Designing a minibinder against a CheX-like domain from Aliidongia

Our target is a protein from Aliidongia that contains a chemotaxis phosphatase CheX-like domain. Its sequence is: MSDLGITTEEAIDLAIEVWRGFLGVELVPRFDEPAHEPPESSVSGCVTLKGAWYGGIIVTLPGSLGVMVTRSVLALDDPQPEDVQDVVGELANMMAGRLKHQLPPDTQISLPMVATGDHFHLSIPGARVAMELDFAVEETPLRIRFIKVEQS

We start from this 68-residue minibinder: SEPPVFYVADPEEGIPVLISFKDLDEPVRVTLRGSTEEDGKVYLVVYDEDGEERYAPAEDVVEVGFLL

Computed backbone of the complex, before any changes:
């Protein structure tokens, strides 16, 4: 059960609109789980929220997809890691900003953080994944997680 | 495997986190500033609880938890 202040349909639409508008790509929602983790490292962008609820949004892409969207957005043939970090961070920031617009006005979002690598994970202590959305871009899978801290 | 590399938008302010290391039972509370590389090894750059700059081997990191 999730009290994010938006429905799953609204979260899906939000993601599709941000990805189309910023990256020029179409997200295709997937309702099945990916079979296996890709062999490459991933890149994750994270923004936290405080206010109506406490939590965060984590967008996780395979590294190859991160490079592909960065190449397109920045019109670069060979983007450097910092270019990918900038684009993925801005993507997470745009998603959090759109979500903030649908929440009470005292909702605050953090600046984005971007992490790459494997064999570690990002979390929000005391939180659980309240909504997990699976998408693909041209059959390459990606995941967006909405994480909420339970308040008693 | 690839050790974690962090990009923090405002490294001067940083982000409060709990870092779990593979050989410690308890996570460590620090302010994350980002990552750096020295001699082919990746390190997390943090402020400890006293505000002192420290470097932690990225290869030992298992989890980074964001503090709200």
């Amino acid at each position: 059960m999730s009290d994010l202040g938006i429905t799953t349909e609204e979260a899906i639409d939000l993601a599709i609109e941000v990805w189309r508008g910023f990256l020029g790509v179409e997200l295709v929602p997937r309702f099945d789980e990916p079979a296996h983790e890709p062999p490459e490292s991933s890149v994750s962008g994270c923004v936290t929220l405080k206010g109506a609820w406490y939590g965060g949004i984590i967008v996780t892409l395979p590294g190859s997809l991160g490079v592909m969207v960065t190449r397109s957005v920045l019109a670069l043939d060979d983007p450097q890691p910092e270019d990918v970090q900038d684009v993925v961070g801005e993507l997470a920031n745009m998603m959090a900003g759109r979500l903030k617009h649908q929440l009470p006005p005292d909702t605050q979002i953090s600046l984005p953080m971007v992490a790459t690598g494997d064999h570690f994970h990002l979390s929000i202590p005391g939180a659980r994944v309240a909504m997990e959305l699976d998408f693909a871009v041209e059959e390459t899978p990606l995941r967006i997680r909405f994480i909420k801290v339970e308040q008693s | 495997s690839e050790p974690p590399v962090f990009y923090v938008a405002d490294p001067e302010e940083g982000i409060p986190v709990l870092i779990s290391f593979k050989d410690l039972d308890e996570p460590v509370r620090v302010t994350l500033r980002g990552s750096t590389e020295e001699d082919g090894k990746v390190y997390l750059v943090v402020y400890d609880e006293d505000g002192e700059e420290r470097y932690a081997p990225a290869e030992d990191v298992v989890e980074v938890g964001f503090l709200l």

The site centres on the target's strands around Met113 to Gly117 and His121 to Ser123, and the loop between them. A helix carrying Glu82, Gln85 and Asp86 lies at one side, and Cys46, Thr48 and Lys50 at another. The binder pairs its first strand with target Val114 and Thr116, and its sixth with His121 and Ser123.

Every structure and binding effect here is inferred by computation, not observed in an experiment. Each variant mutates the binder and is compared with the current lead, initially the starting design.

1. We begin with Glu2→Pro and Leu68→Ile, and computed binding goes down. Glu2 hydrogen-bonds to target Asp118 and rests against Ser41; proline, which has no backbone NH, loses those bonds and only grazes both residues. At the binder's tail, isoleucine keeps leucine's contacts and adds target Lys50. The lost bonds are the likelier cause, though the pair cannot be separated. We keep neither mutation.

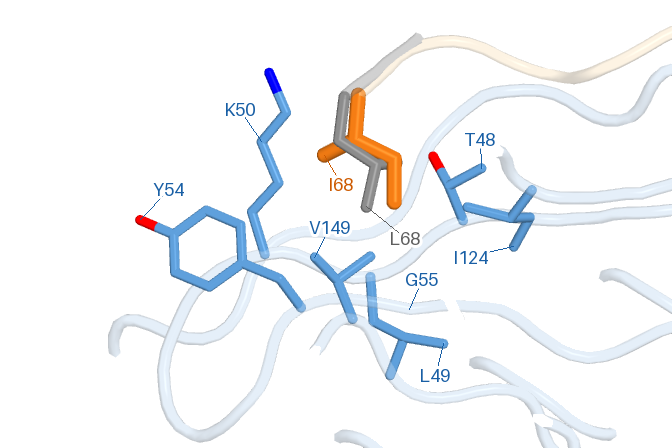
Leu68→Ile near target Thr48, Lys50, Tyr54 and Ile124, with the old side chain gray, the new one orange and target residues blue. Dashes in these pictures mark polar contacts in a single prediction; some don't hold up in repeat predictions, and the text doesn't count them.

2. Ala9→Phe leaves computed binding about level. This loop residue trades its contact with target Leu111 for Asp86, Gly89 and Pro112, including a backbone hydrogen bond to the proline. Meanwhile, binder Leu18 slips off target Pro125. Gains and losses may cancel, and alanine stays.

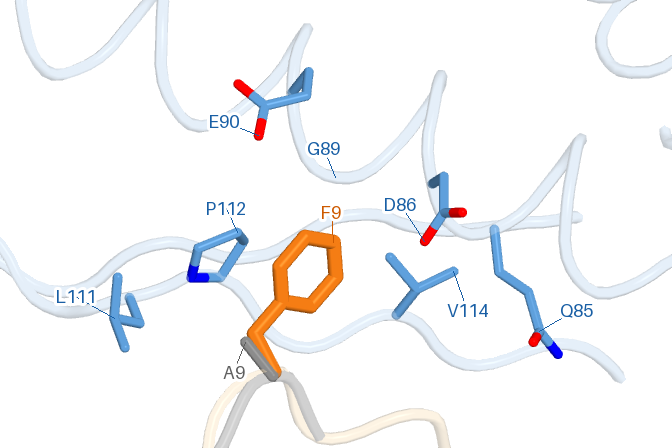
Ala9→Phe with target Asp86, Gly89, Leu111 and Pro112.

3. With Pro4→Val and Phe6→Tyr, the modelled interaction gets weaker. Valine still meets target Phe120, as proline does. But Phe6, on the first strand, sits among target Met113, Ala115, Phe120 and Leu122, and tyrosine retains only Ala115. Binder Val62 also loses its backbone bond to target His121. A hydroxyl may be unwelcome in such greasy surroundings, and the lead is unchanged.

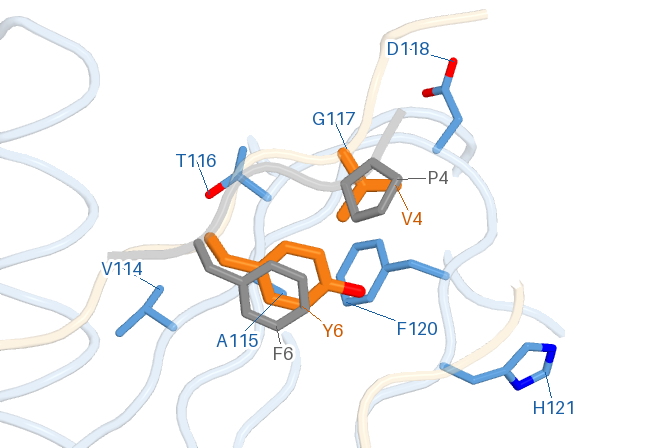
Phe6→Tyr and Pro4→Val beside target Ala115 and Phe120.

4. Next come Phe6→Trp and Val64→Asn, which together rank far lower. No reliable bound arrangement emerges, so we have no new contacts to read. Tryptophan might crowd the hydrophobic patch, or asparagine might disturb the sixth strand's pairing with target His121 and Ser123. Both are dropped.

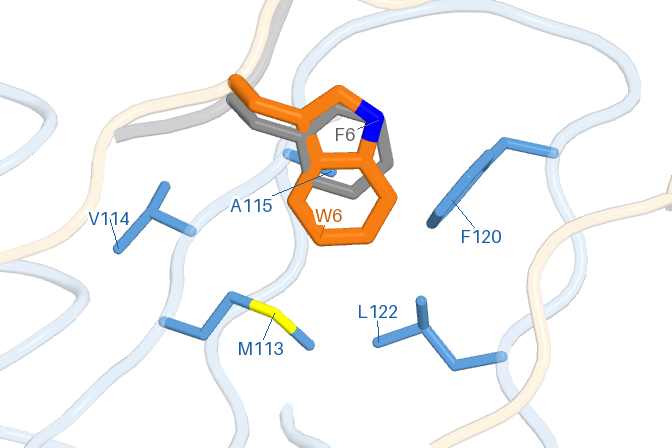
Phe6→Trp with target Met113, Ala115, Phe120 and Leu122.

5. Tyr7→Lys is predicted to be advantageous. Like tyrosine, lysine lies against target Gln85 and bonds to the backbone of Val114. It gives up packing against that valine but forms a salt bridge with Asp86, while binder Val5 gains a hydrogen bond to target Gln85. A positive charge plausibly suits this acidic helix, and the variant becomes the current lead.

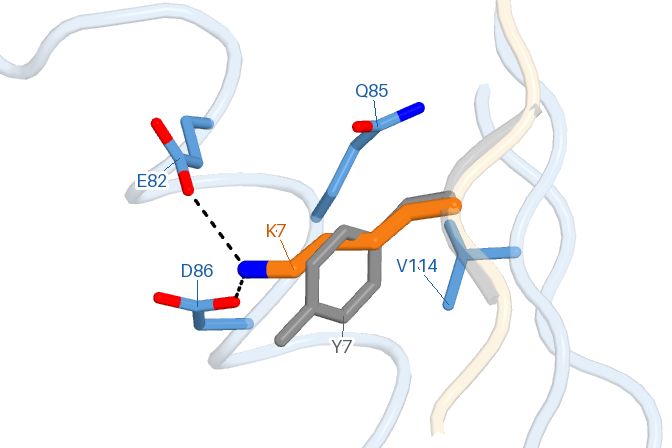
Tyr7→Lys facing target Glu82, Gln85, Asp86 and Val114.

6. Val62→Pro ranks lower. The backbone bond from this sixth-strand position to target His121 survives, yet distant contacts disappear: binder Glu2 leaves target Ser41, and binder Leu67 leaves target Pro125. Perhaps the rigid ring shifts how the binder sits. We stay with valine.

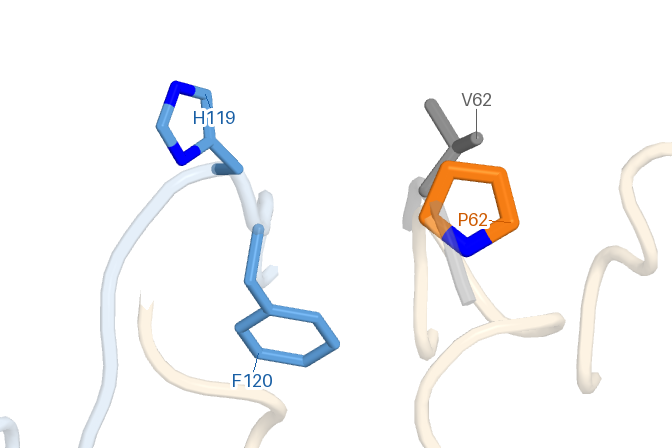
Val62→Pro near target His119 and Phe120.

7. The variant with Ser1→His and Val64→Asn is expected to be a much weaker binder. Serine only brushes the target, and histidine finds no lasting contact. Asparagine loses valine's backbone bonds to target His121 and Ser123, and binder residues 2 and 62 lose their backbone pairing too. Valine favors strands far more than asparagine does, so a disrupted sixth strand is a reasonable reading. Neither mutation goes forward.

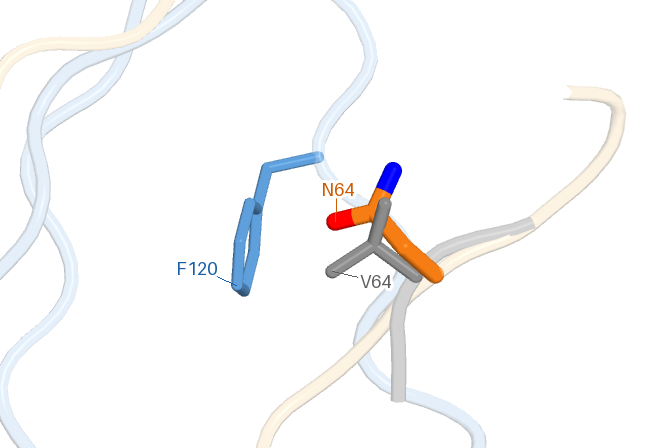
Val64→Asn near target Phe120, with the old binder laid onto the new pose.

8. With Glu2→Asn and Phe66→Val, computed binding goes up. Asparagine lets go of target Ser41 but keeps the backbone bonds to Asp118 and adds a side-chain hydrogen bond, while removing a negative charge beside that aspartate. Valine keeps the sixth strand's bond to target Ser123, although phenylalanine's contacts with Cys46, Met113, Leu122 and Ile124 vanish. We cannot divide the credit, and both mutations enter the current lead.

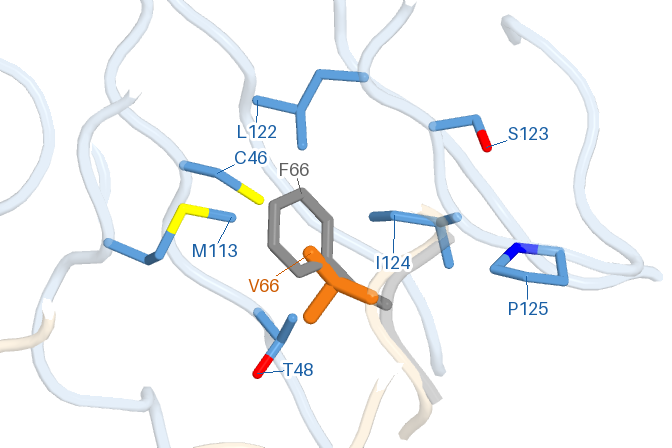
Phe66→Val among target Cys46, Met113, Leu122, Ser123 and Ile124.

9. Glu63→Asn with Val64→Ser is predicted to be severely damaging. Glu63 lies against target His121 and hydrogen-bonds to Ser123; asparagine does neither. Serine at 64 touches target Phe120 and holds a bond to Ser123, but loses Leu122 and the pairing with His121, as the neighbouring binder Val62 also loses its bond to His121. A new salt bridge from binder Lys7 to target Glu82 apparently cannot make up for the loosened strand, and we discard the pair.

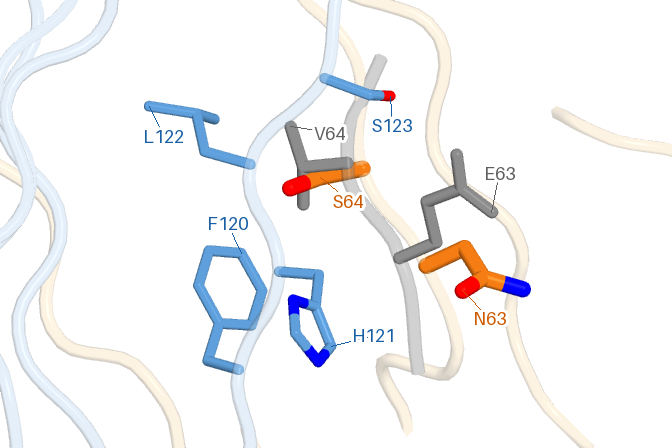
Val64→Ser and Glu63→Asn along target Phe120, His121, Leu122 and Ser123.

10. For Asn2→Phe and Leu68→Gln, computed binding drops sharply. Phenylalanine keeps the backbone bonds to target Asp118 and touches Ser41, but cannot make asparagine's side-chain bond. Glutamine abandons leucine's place among target Thr48, Tyr54, Gly55, Ile124 and Val149, and reaches only Lys50. Either end of the binder could be responsible, and the lead stands.

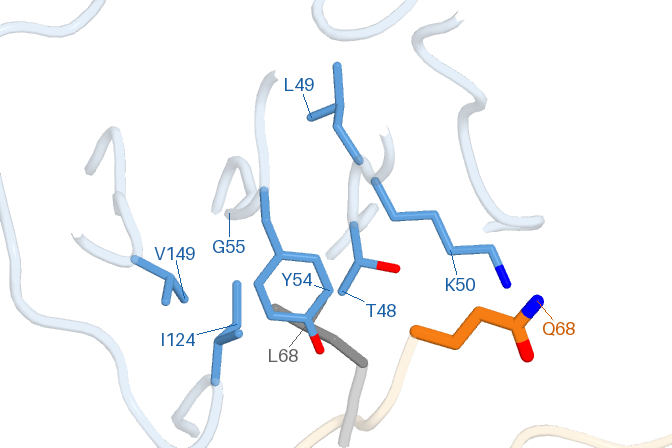
Leu68→Gln with target Thr48, Lys50, Tyr54, Ile124 and Val149.

11. Leu44→Ala and Leu68→Ala make the modelled interaction stronger. Position 44, on the fourth strand, has no persistent target contact before or after. Ala68 retains only target Thr48 and Gly55. Elsewhere, binder Leu32 reaches target Met113 and binder Val66 reaches Cys46, while binder Phe6 loses Met113 and Phe120. Smaller side chains may let the binder settle differently, but the contacts do not clearly explain the gain. This is now the current lead.

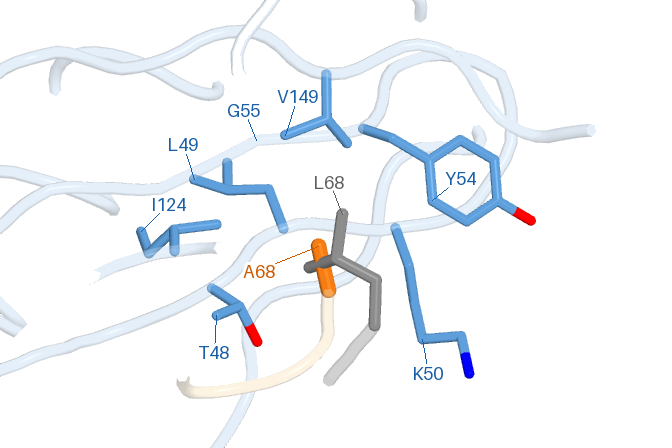
Leu68→Ala beside target Thr48, Tyr54, Gly55 and Ile124.

12. Val5→Thr sends computed binding down, despite the similar shape. Threonine keeps the first strand's pairing with target Thr116, and bonds to Gln85 through its side chain where valine uses its backbone. Binder Asn2, however, loses both its backbone pairing and its side-chain bond with target Asp118. That loosening may be the cost, so valine remains.

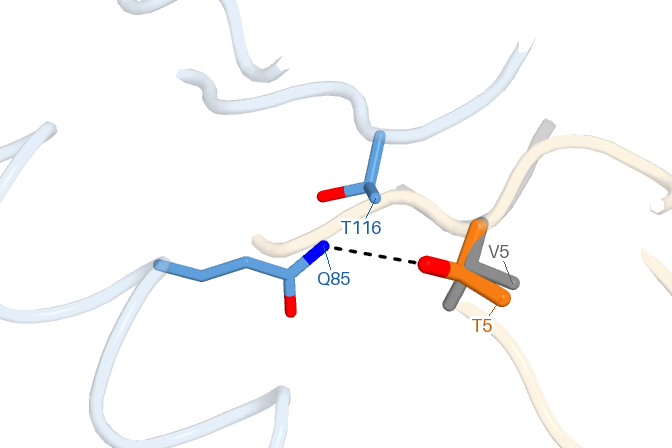
Val5→Thr with target Gln85 and Thr116.

13. Now we try Val61→Ala and Ala68→Asp, and the variant ranks lower. Either residue at loop position 61 only skims target His119 and Phe120. Aspartate gains a salt bridge to target Lys50 and a backbone bond to Thr48, but loses alanine's snug contact with Thr48 and Gly55; binder Ser1 also leaves target His119. An exposed salt bridge may not repay the cost of displacing water from a charge. Both mutations are set aside.

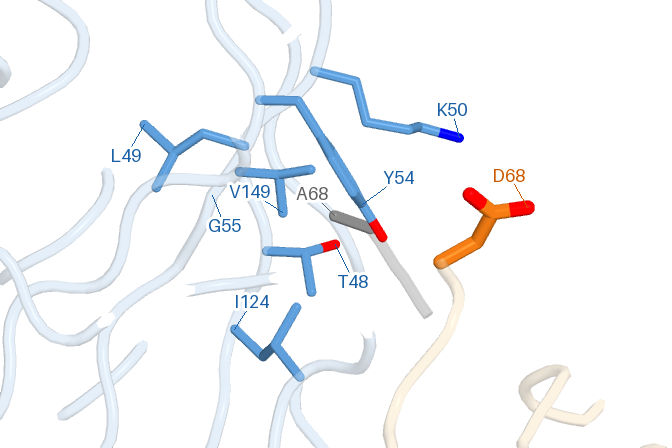
Ala68→Asp near target Thr48, Lys50 and Gly55.

14. Leu18→Phe is predicted to be tolerated, with no real gain. Leucine, on the second strand, rests against target Pro125, whereas the ring makes only glancing contact. This looks like a minor part of the interface, and we keep leucine.

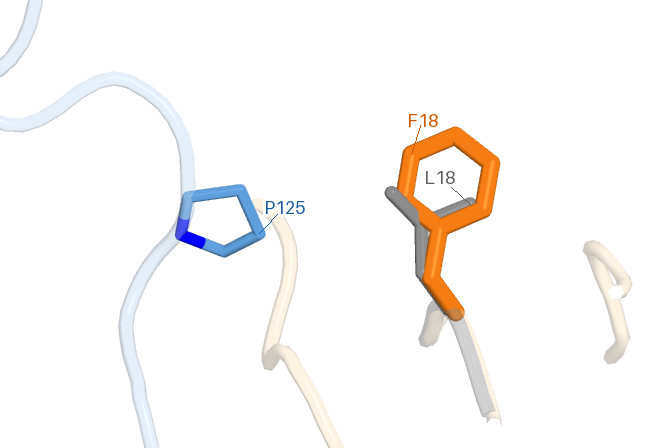
Leu18→Phe next to target Pro125.

15. After Lys7→Arg, the modelled interaction is essentially unchanged. Arginine preserves the salt bridge to target Asp86 and the backbone bond to Val114, and extends to Glu82, while binder Ile15 loses target Met113. Either long, positive side chain seems to serve, and lysine stays.

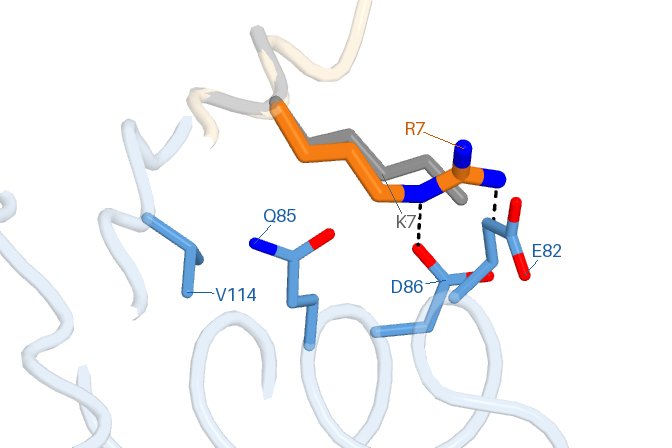
Lys7→Arg facing target Glu82, Gln85, Asp86 and Val114.

16. Ile15→Leu ranks about the same. Both isomers lean from the second strand onto target Met113, offering much the same hydrophobic surface. The current lead keeps isoleucine.

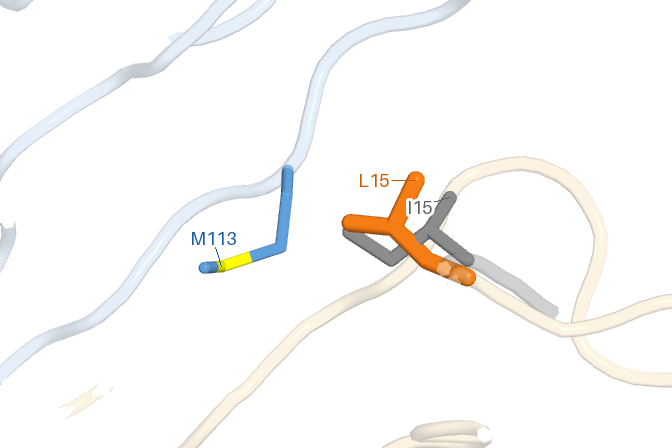
Ile15→Leu against target Met113.

17. Val5→Tyr with Leu18→Val has little effect on computed binding. Tyrosine keeps the backbone bonds to target Gln85 and Thr116, and the shorter valine hardly reaches Pro125. Binder Asn2 loses its side-chain bond to target Asp118 but, unlike in the Thr5 variant, holds its backbone pairing, which may explain the difference. Neither mutation is adopted.

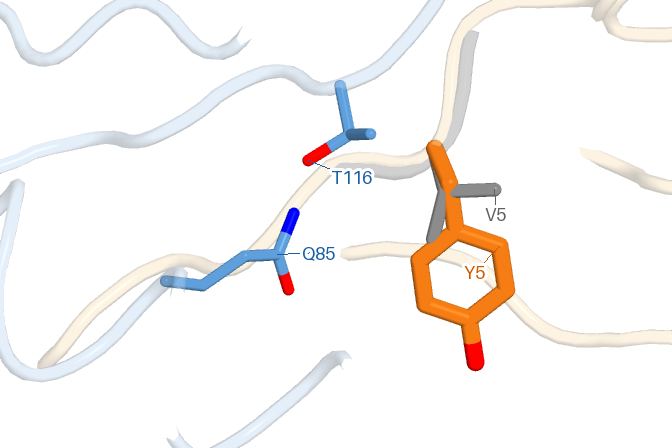
Val5→Tyr with target Gln85 and Thr116.

18. Ser1→Tyr and Lys7→His give what is expected to be a weaker binder. Tyrosine touches target His119, as serine does. Histidine, shorter than lysine and mostly neutral, replaces the salt bridge to target Asp86 with a hydrogen bond, and binder Ala9 loses its backbone bond to target Pro112. This fits a preference for positive charge at position 7, though tyrosine may contribute. We keep neither.

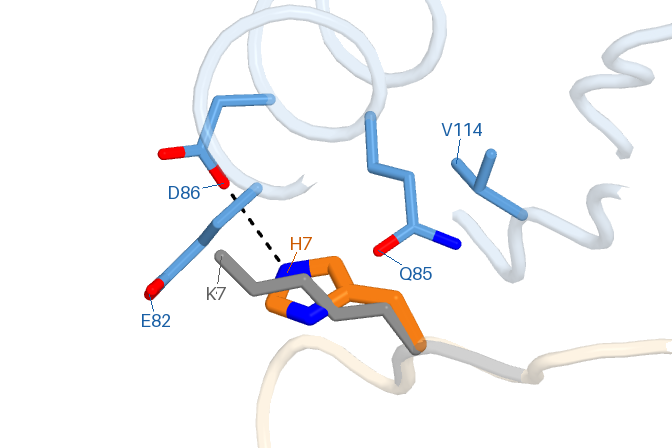
Lys7→His with target Glu82, Gln85, Asp86 and Val114.

The best design, then, is variant 11, carrying Glu2→Asn, Tyr7→Lys, Leu44→Ala, Phe66→Val and Leu68→Ala. It ranks far higher than the start, and its interface is predicted with confidence. Its sequence is: SNPPVFKVADPEEGIPVLISFKDLDEPVRVTLRGSTEEDGKVYAVVYDEDGEERYAPAEDVVEVGVLA

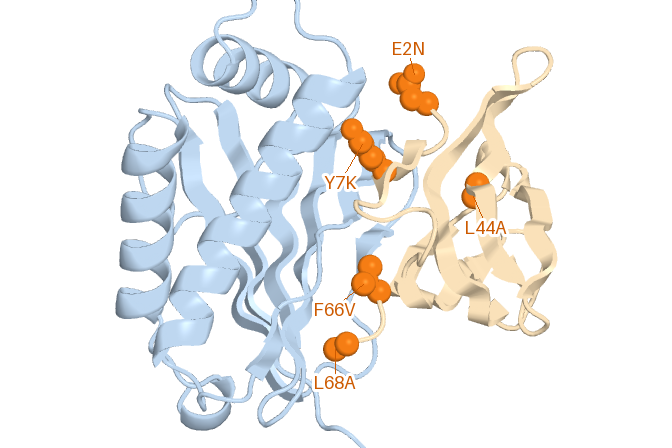
The whole final complex, with the target pale blue, the binder pale orange and the side chains that differ from the start as orange spheres.

So what does this target want? Above all, the predictions favor intact backbone pairing: binder residues 5 and 7 with target Thr116 and Val114, and binder residues 62, 64 and 66 with target His121 and Ser123. They favor a strand-forming, hydrophobic valine at 64, with Glu63 beside it. Every variant with a polar residue at 64 ranks far lower, although each carries a second mutation.

The clearest single gain is a positive charge at binder position 7, facing target Asp86, where lysine and arginine do about equally well. With less certainty, because these mutations come in pairs, the predictions favor asparagine at 2 against target Asp118, phenylalanine at 6 over tyrosine or tryptophan, and small nonpolar residues at 66 and 68 near target Cys46, Thr48 and Gly55. Positions 9, 15 and 18 accept the hydrophobic alternatives tried.

The predictions argue against proline at 62 and threonine at 5, and more tentatively against proline or phenylalanine at 2 and glutamine or aspartate at 68. Extra contacts alone do not seem to raise computed binding here, so the choices they favor are those that complement the target's charge while preserving the paired strands.